The binder covers a β-strand and parts of the neighbouring helices on the dTTP/UTP pyrophosphatase from Acetoanaerobium, a surface that mixes hydrophobic side chains with polar and charged ones. The binder is an 89-residue minibinder. All structures and outcomes here are a model's predictions, and none comes from an experiment.

Target sequence: MDIILASASPRRKDILDIFNKDYIIKIPCADETINSKFHPAINAMHIAYLKTKNILDNNPKATIISADTVVTVGDKIFGKPNSAKDAFDMLTQLSGKKHSVITGFCIANSEKNIIYTDYVKTDVTFRNISKKSIESYLSSNEYVDKAGAYAIQGKASVFIDKIEGDYFNIVGLPISEINKVLTELFSYNLI

Starting binder: MKRVKSFRLDAGTLEVVLEDGAITLTLERDGRIRSLTRLLDNGEPSEDDLQEVATAFARIFARNEGVDRERLRAQLLARLREASPEFRQ

This is the structural model for those sequences.
Amino acid sequence: MDIILASASPRRKDILDIFNKDYIIKIPCADETINSKFHPAINAMHIAYLKTKNILDNNPKATIISADTVVTVGDKIFGKPNSAKDAFDMLTQLSGKKHSVITGFCIANSEKNIIYTDYVKTDVTFRNISKKSIESYLSSNEYVDKAGAYAIQGKASVFIDKIEGDYFNIVGLPISEINKVLTELFSYNLI
Amino acid sequence: MKRVKSFRLDAGTLEVVLEDGAITLTLERDGRIRSLTRLLDNGEPSEDDLQEVATAFARIFARNEGVDRERLRAQLLARLREASPEFRQ
């Protein structure tokens, strides 16, 4: 079975690479606009679905995997930062607080007539982070293209007090839940 | 055209949507939402489509939620059949 990761994210590629299975990357073109009227999980699921649909029609025999990650505190959604200033403001707002990382994912195969959409939520608590520490982190450019302006697998690891849920979900691909769906609905196992 | 029906199941609140030649099941339980879409060959759900989507959804959902898979499948199928005549209008 041919697997396509419909993602531009190097982090999602790195996670999938753990399993040493053949797959193809195709970069989707989809509207990633957040609608604040909908719950963060619905936004993430819908965007993942749009990414999958963008790739699915031209790849009818492949199993397409897509994802979209958002970071939330209460009703506020933190996407990817537009600038270092935006990243600074995001990390300041996350400092000393519990936030949720929600990754919507979509797995589809046209030949099997299945599109499955779901999400995974992980709670992360940051320590209180000094302005100096934020500035030092931003100088690394690790924040670029990351929801909430941080990468937990890198230097932002020193900001973490507690994780409640799936670590790989925070990185951007809830691979445990994804493999469960692959096994149950797509007759495929990463291991 | 989008057509929507909602049902209360033992396992949660089921929404059935027929739109753009596909049938989508969305189940909400304890704040968790899962969605499965089956593509329809002719834009209308056949009995085979209803059985396939009910079976697939029950397989993944029952294992995760500790519910009886065959009972869930039967409940899903019953509600899909109940909704199906209205989707043909």

At the start, the binder's fourth strand runs along the target strand, with backbone hydrogen bonds from binder S35, T37 and L39 to target T117, I115 and N113, respectively. Binder R32 and R34 form salt bridges with target D118, and I60, on the binder's first helix, lies against target Y116 and the helix bearing V181 and L185. Each mutant is compared with the parent sequence, meaning the best design so far.

S35P, in the binder's fourth strand, is predicted to bind more weakly. The serine makes a backbone hydrogen bond with target T117, whereas the mutant cannot be placed on the target with confidence. Proline lacks an amide hydrogen and restricts the backbone, so it probably disrupts the strand pairing.

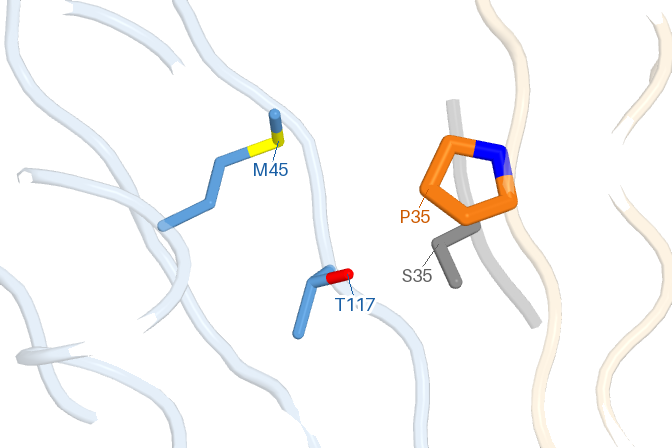
S35P near target M45 and T117, with the old side chain gray, the new one orange and target residues blue, as in the other close-ups. Each close-up shows one of several predicted models, with close polar atoms joined by dashes; the description keeps to bonds found in a majority of the models.

R38Y, further along that strand, gives a large predicted gain. Tyrosine rests against target N113, as arginine did. Elsewhere, binder R34 loses its salt bridge to target D118, and binder N64 its hydrogen bond to target E177. These contacts do not explain the gain, though tyrosine favors β-structure and removes a positive charge near target K112, either of which might help. This mutant becomes the parent sequence.

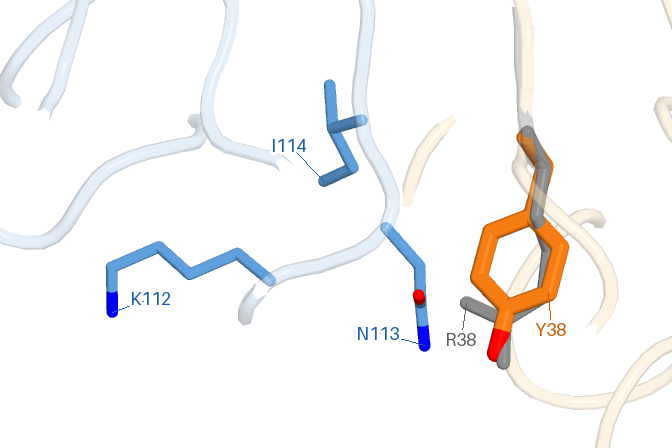
R38Y with target K112, N113 and I114.

T37Y is expected to reduce affinity sharply. The parent's threonine pairs its backbone with target I115 and also packs against that residue. With tyrosine, no reliable binding arrangement emerges. The ring may be too bulky to fit where the two strands meet.

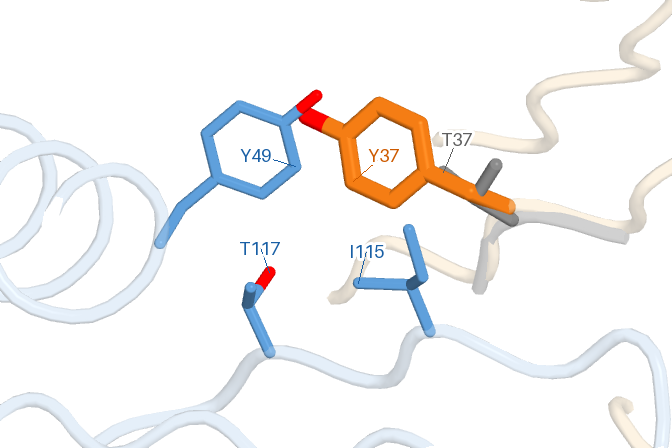
T37Y with target Y49, I115 and T117.

For L39Q, the result is a large predicted loss. Leucine sits at the end of the paired stretch, touching target S110 and N113 and hydrogen bonding to the N113 backbone. The mutant's position on the target is uncertain. Glutamine can make the same backbone bond, which points to the loss of the hydrophobic side chain as a likely cause.

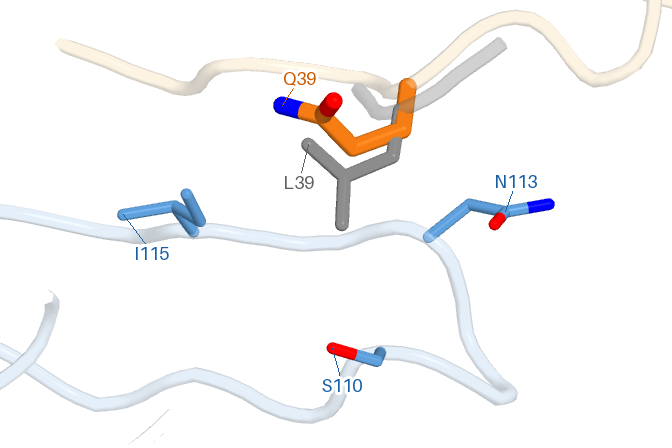
L39Q with target S110, N113 and I115.

L39S is also predicted to bind much more weakly. Again the leucine's contacts with target S110 and N113 give way to a complex that cannot be modelled confidently. A small polar residue seems no better a substitute than a long one.

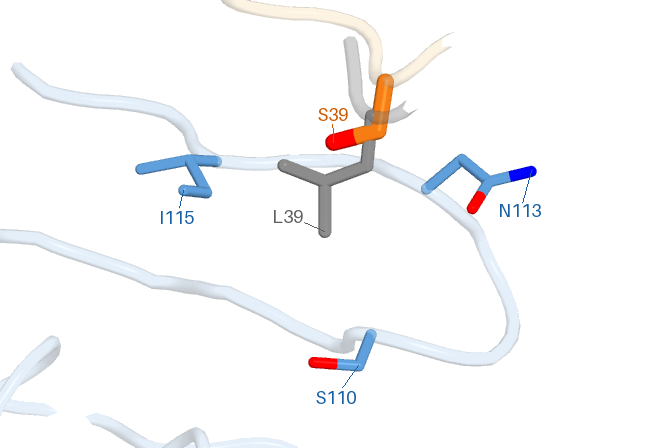
L39S with target S110, N113 and I115.

I33K, near the beginning of the binder strand, brings a steep predicted loss. Isoleucine lies against target I42, on a helix, and the lysine mutant finds no dependable placement. Putting a charge into this hydrophobic contact is probably costly, since lysine prefers to stay hydrated.

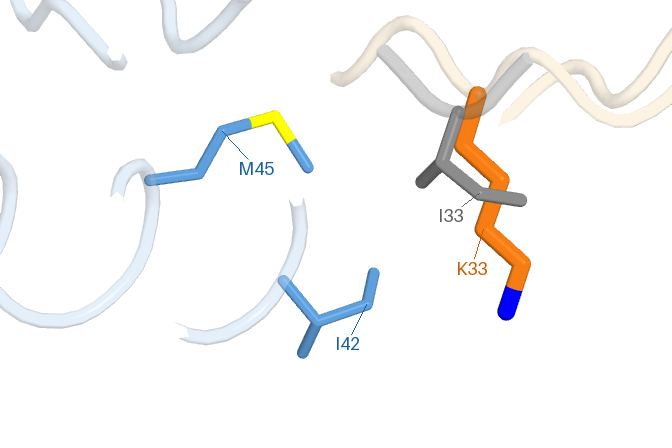
I33K with target I42 and M45.

S35P, now made in the parent sequence carrying Y38, is expected to reduce affinity greatly. As before, a backbone hydrogen bond to target T117 is replaced by an uncertain complex. The tyrosine apparently cannot compensate for a proline within the paired strand.

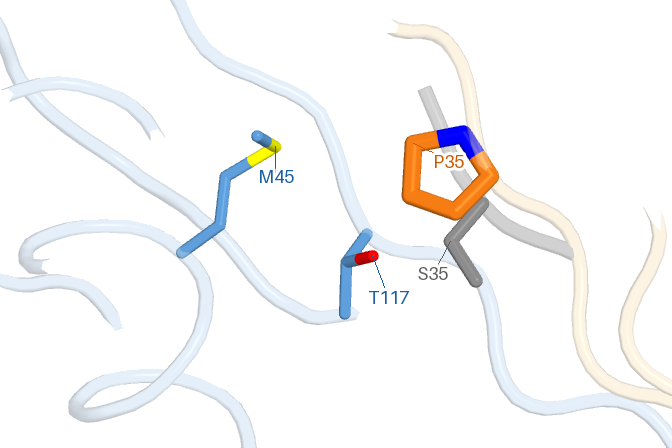
S35P in the Y38 background, with target M45 and T117.

S35Q is predicted to bind much more tightly. Glutamine keeps the backbone hydrogen bond to target T117 and adds no steady contact of its own. Elsewhere, binder R32 gains a salt bridge to target E177. Binder R59 stops leaning on target E184, and binder E65 comes close to that glutamate despite their shared negative charge. Glutamine may suit the strand better than serine and allow a small shift that brings R32 to E177, but this is an inference. The parent sequence now carries both R38Y and S35Q.

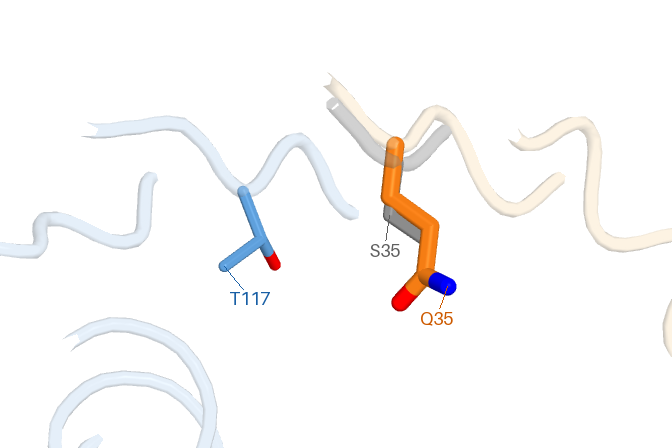
S35Q with target T117.

With L36I comes a large predicted loss. Leucine lies against target Y116, and isoleucine keeps that contact while also reaching target I114. Binder N64 gains a hydrogen bond to target K180, but the bridge from binder R32 to target E177 disappears, and binder E65 moves away from target E184. Branching next to the backbone may change how the binder sits. The added contacts do not translate into better predicted affinity.

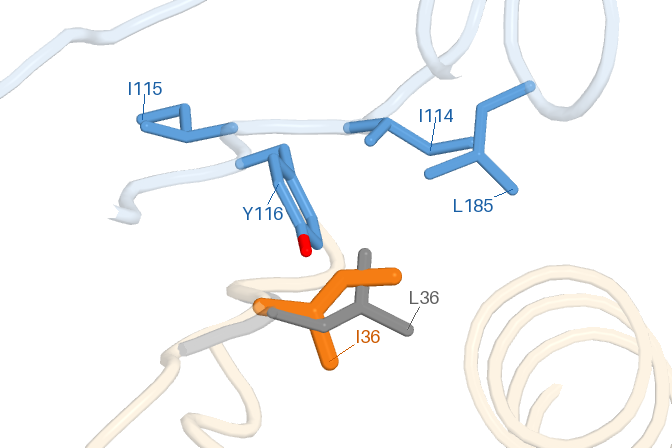
L36I with target I114, I115, Y116 and L185.

I60V, in the binder's first helix, is expected to reduce affinity substantially. Isoleucine touches target Y116, V181, E184 and L185, while the shorter valine retains only Y116 and L185. The salt bridges from binder R32 to target E177 and from binder R69 to target E184 are lost. Binder E65 also leaves E184, and binder N64 bonds to target K180. Removing a single methylene group seems to leave this largely hydrophobic patch underfilled.

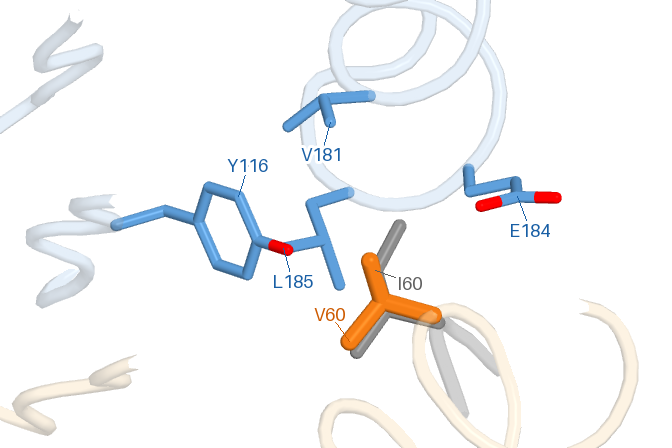
I60V with target Y116, V181, E184 and L185.

D30N, in the loop before the binder's fourth strand, is predicted to bind more weakly. Neither aspartate nor asparagine makes a lasting contact with the target. Even so, binder R32 loses target E177, binder E65 draws away from target E184, and binder N64 gains a hydrogen bond to target K180. Any effect is presumably indirect, perhaps through the loop that positions R32.

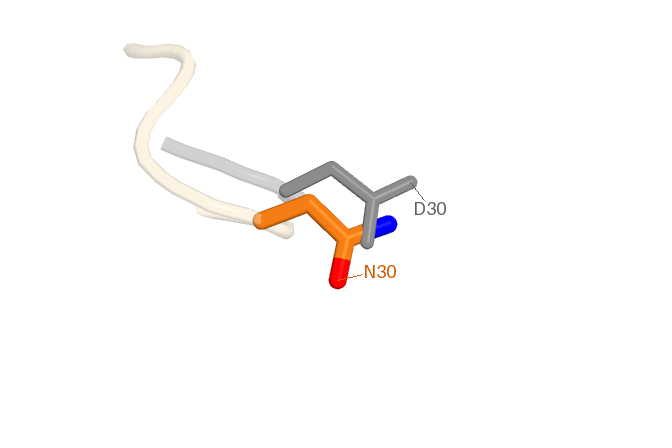
D30N, with no target residue near enough to be drawn.

L39S, repeated in the parent sequence with Q35 and Y38, gives a large predicted loss. This time the complex can be modelled, and serine keeps both the backbone bond and the packing that leucine has with target N113. The contacts therefore do not account for the loss. Leucine may bury more surface or support the binder's own fold.

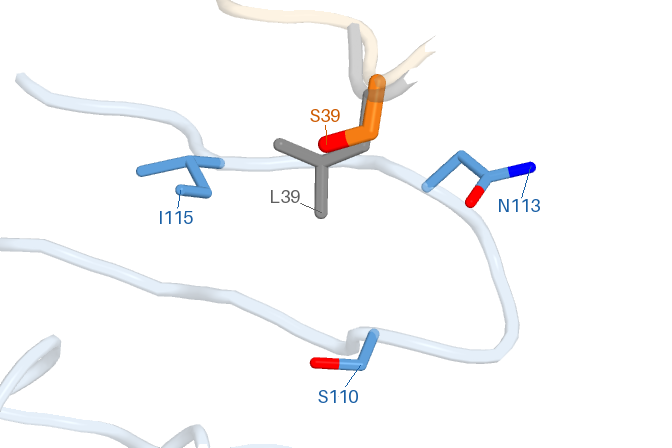
L39S in the Q35 and Y38 background, with target S110, N113 and I115.

I60T is predicted to bind far more weakly. Threonine holds on to target Y116 but gives up V181, E184 and L185. Binder R59 returns to target E184, while binder E65 and R69 both leave it and binder R32 loses target E177. Threonine is shaped like valine but is more polar, and both results suggest that this site needs isoleucine's hydrophobic reach.

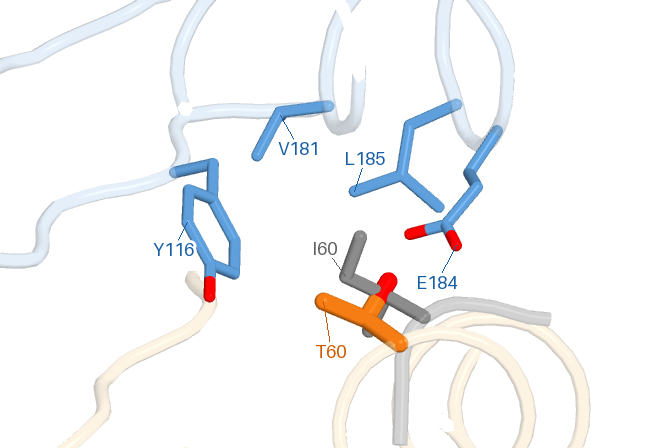
I60T with target Y116, V181, E184 and L185.

L39N is expected to reduce affinity markedly. Asparagine preserves the leucine's backbone bond and packing with target N113, and binder D41 even adds a hydrogen bond to that residue. The contacts again offer no explanation. Because asparagine is close to leucine in size, and glutamine and serine also give predicted losses, hydrophobic character seems the likeliest requirement.

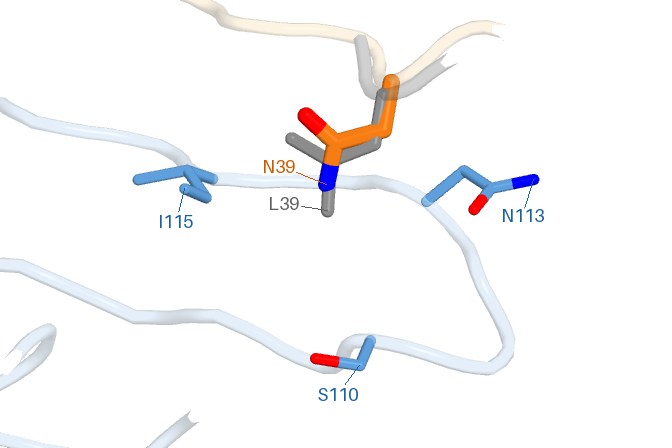
L39N with target S110, N113 and I115.

Q35N results in a large predicted loss. Asparagine keeps the backbone bond to target T117 and now packs against it too, but binder R32 loses its bridge to target E177 and binder E65 shifts away from target E184. Asparagine is shorter than glutamine and generally less at home in a strand. With serine and proline, it suggests that strand geometry matters more here than extra contact with T117.

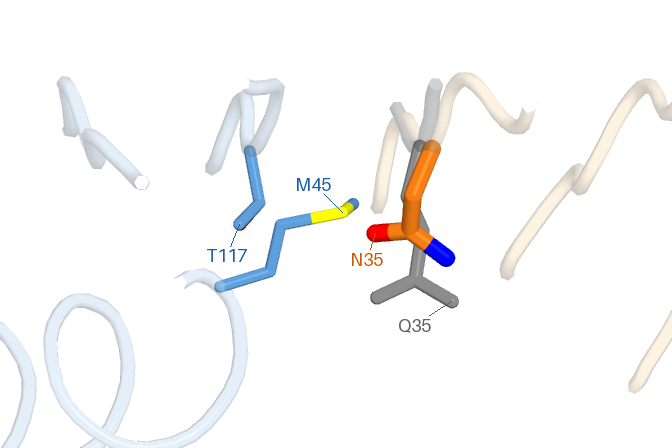
Q35N with target M45 and T117.

The best design overall carries R38Y and S35Q. It is predicted to bind much more tightly than the starting binder, and its interface is modelled with confidence.

Final binder: MKRVKSFRLDAGTLEVVLEDGAITLTLERDGRIRQLTYLLDNGEPSEDDLQEVATAFARIFARNEGVDRERLRAQLLARLREASPEFRQ

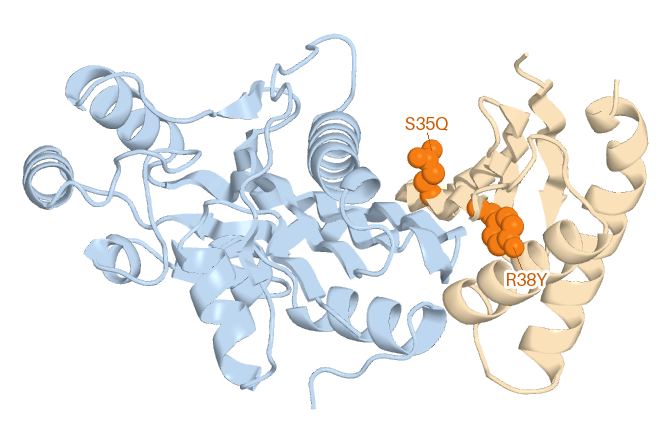
The whole final complex, with the target pale blue, the binder pale orange and the side chains that differ from the start as orange spheres.

For this target, the predictions favor an uninterrupted binder strand in which positions 35, 37 and 39 pair with the backbone of target T117, I115 and N113. Along that strand they prefer glutamine at 35, the compact threonine over tyrosine at 37, and tyrosine over arginine at 38. They also favor well-fitting hydrophobic side chains: binder I33 against target I42, L36 against target Y116, L39 at the end of the pairing, and I60 across target Y116, V181 and L185. In the best model, binder R32 meets target D118 and E177 and binder R69 meets target E184, although neither arginine is tested by mutation. Aspartate is preferred to asparagine at binder position 30, despite lying outside the interface.

The predictions argue against proline or asparagine at 35, a charged lysine at 33, isoleucine at 36, polar residues at 39 and shorter side chains at 60. An extra contact is not enough on its own, since several mutants gain one and are still predicted to bind more weakly.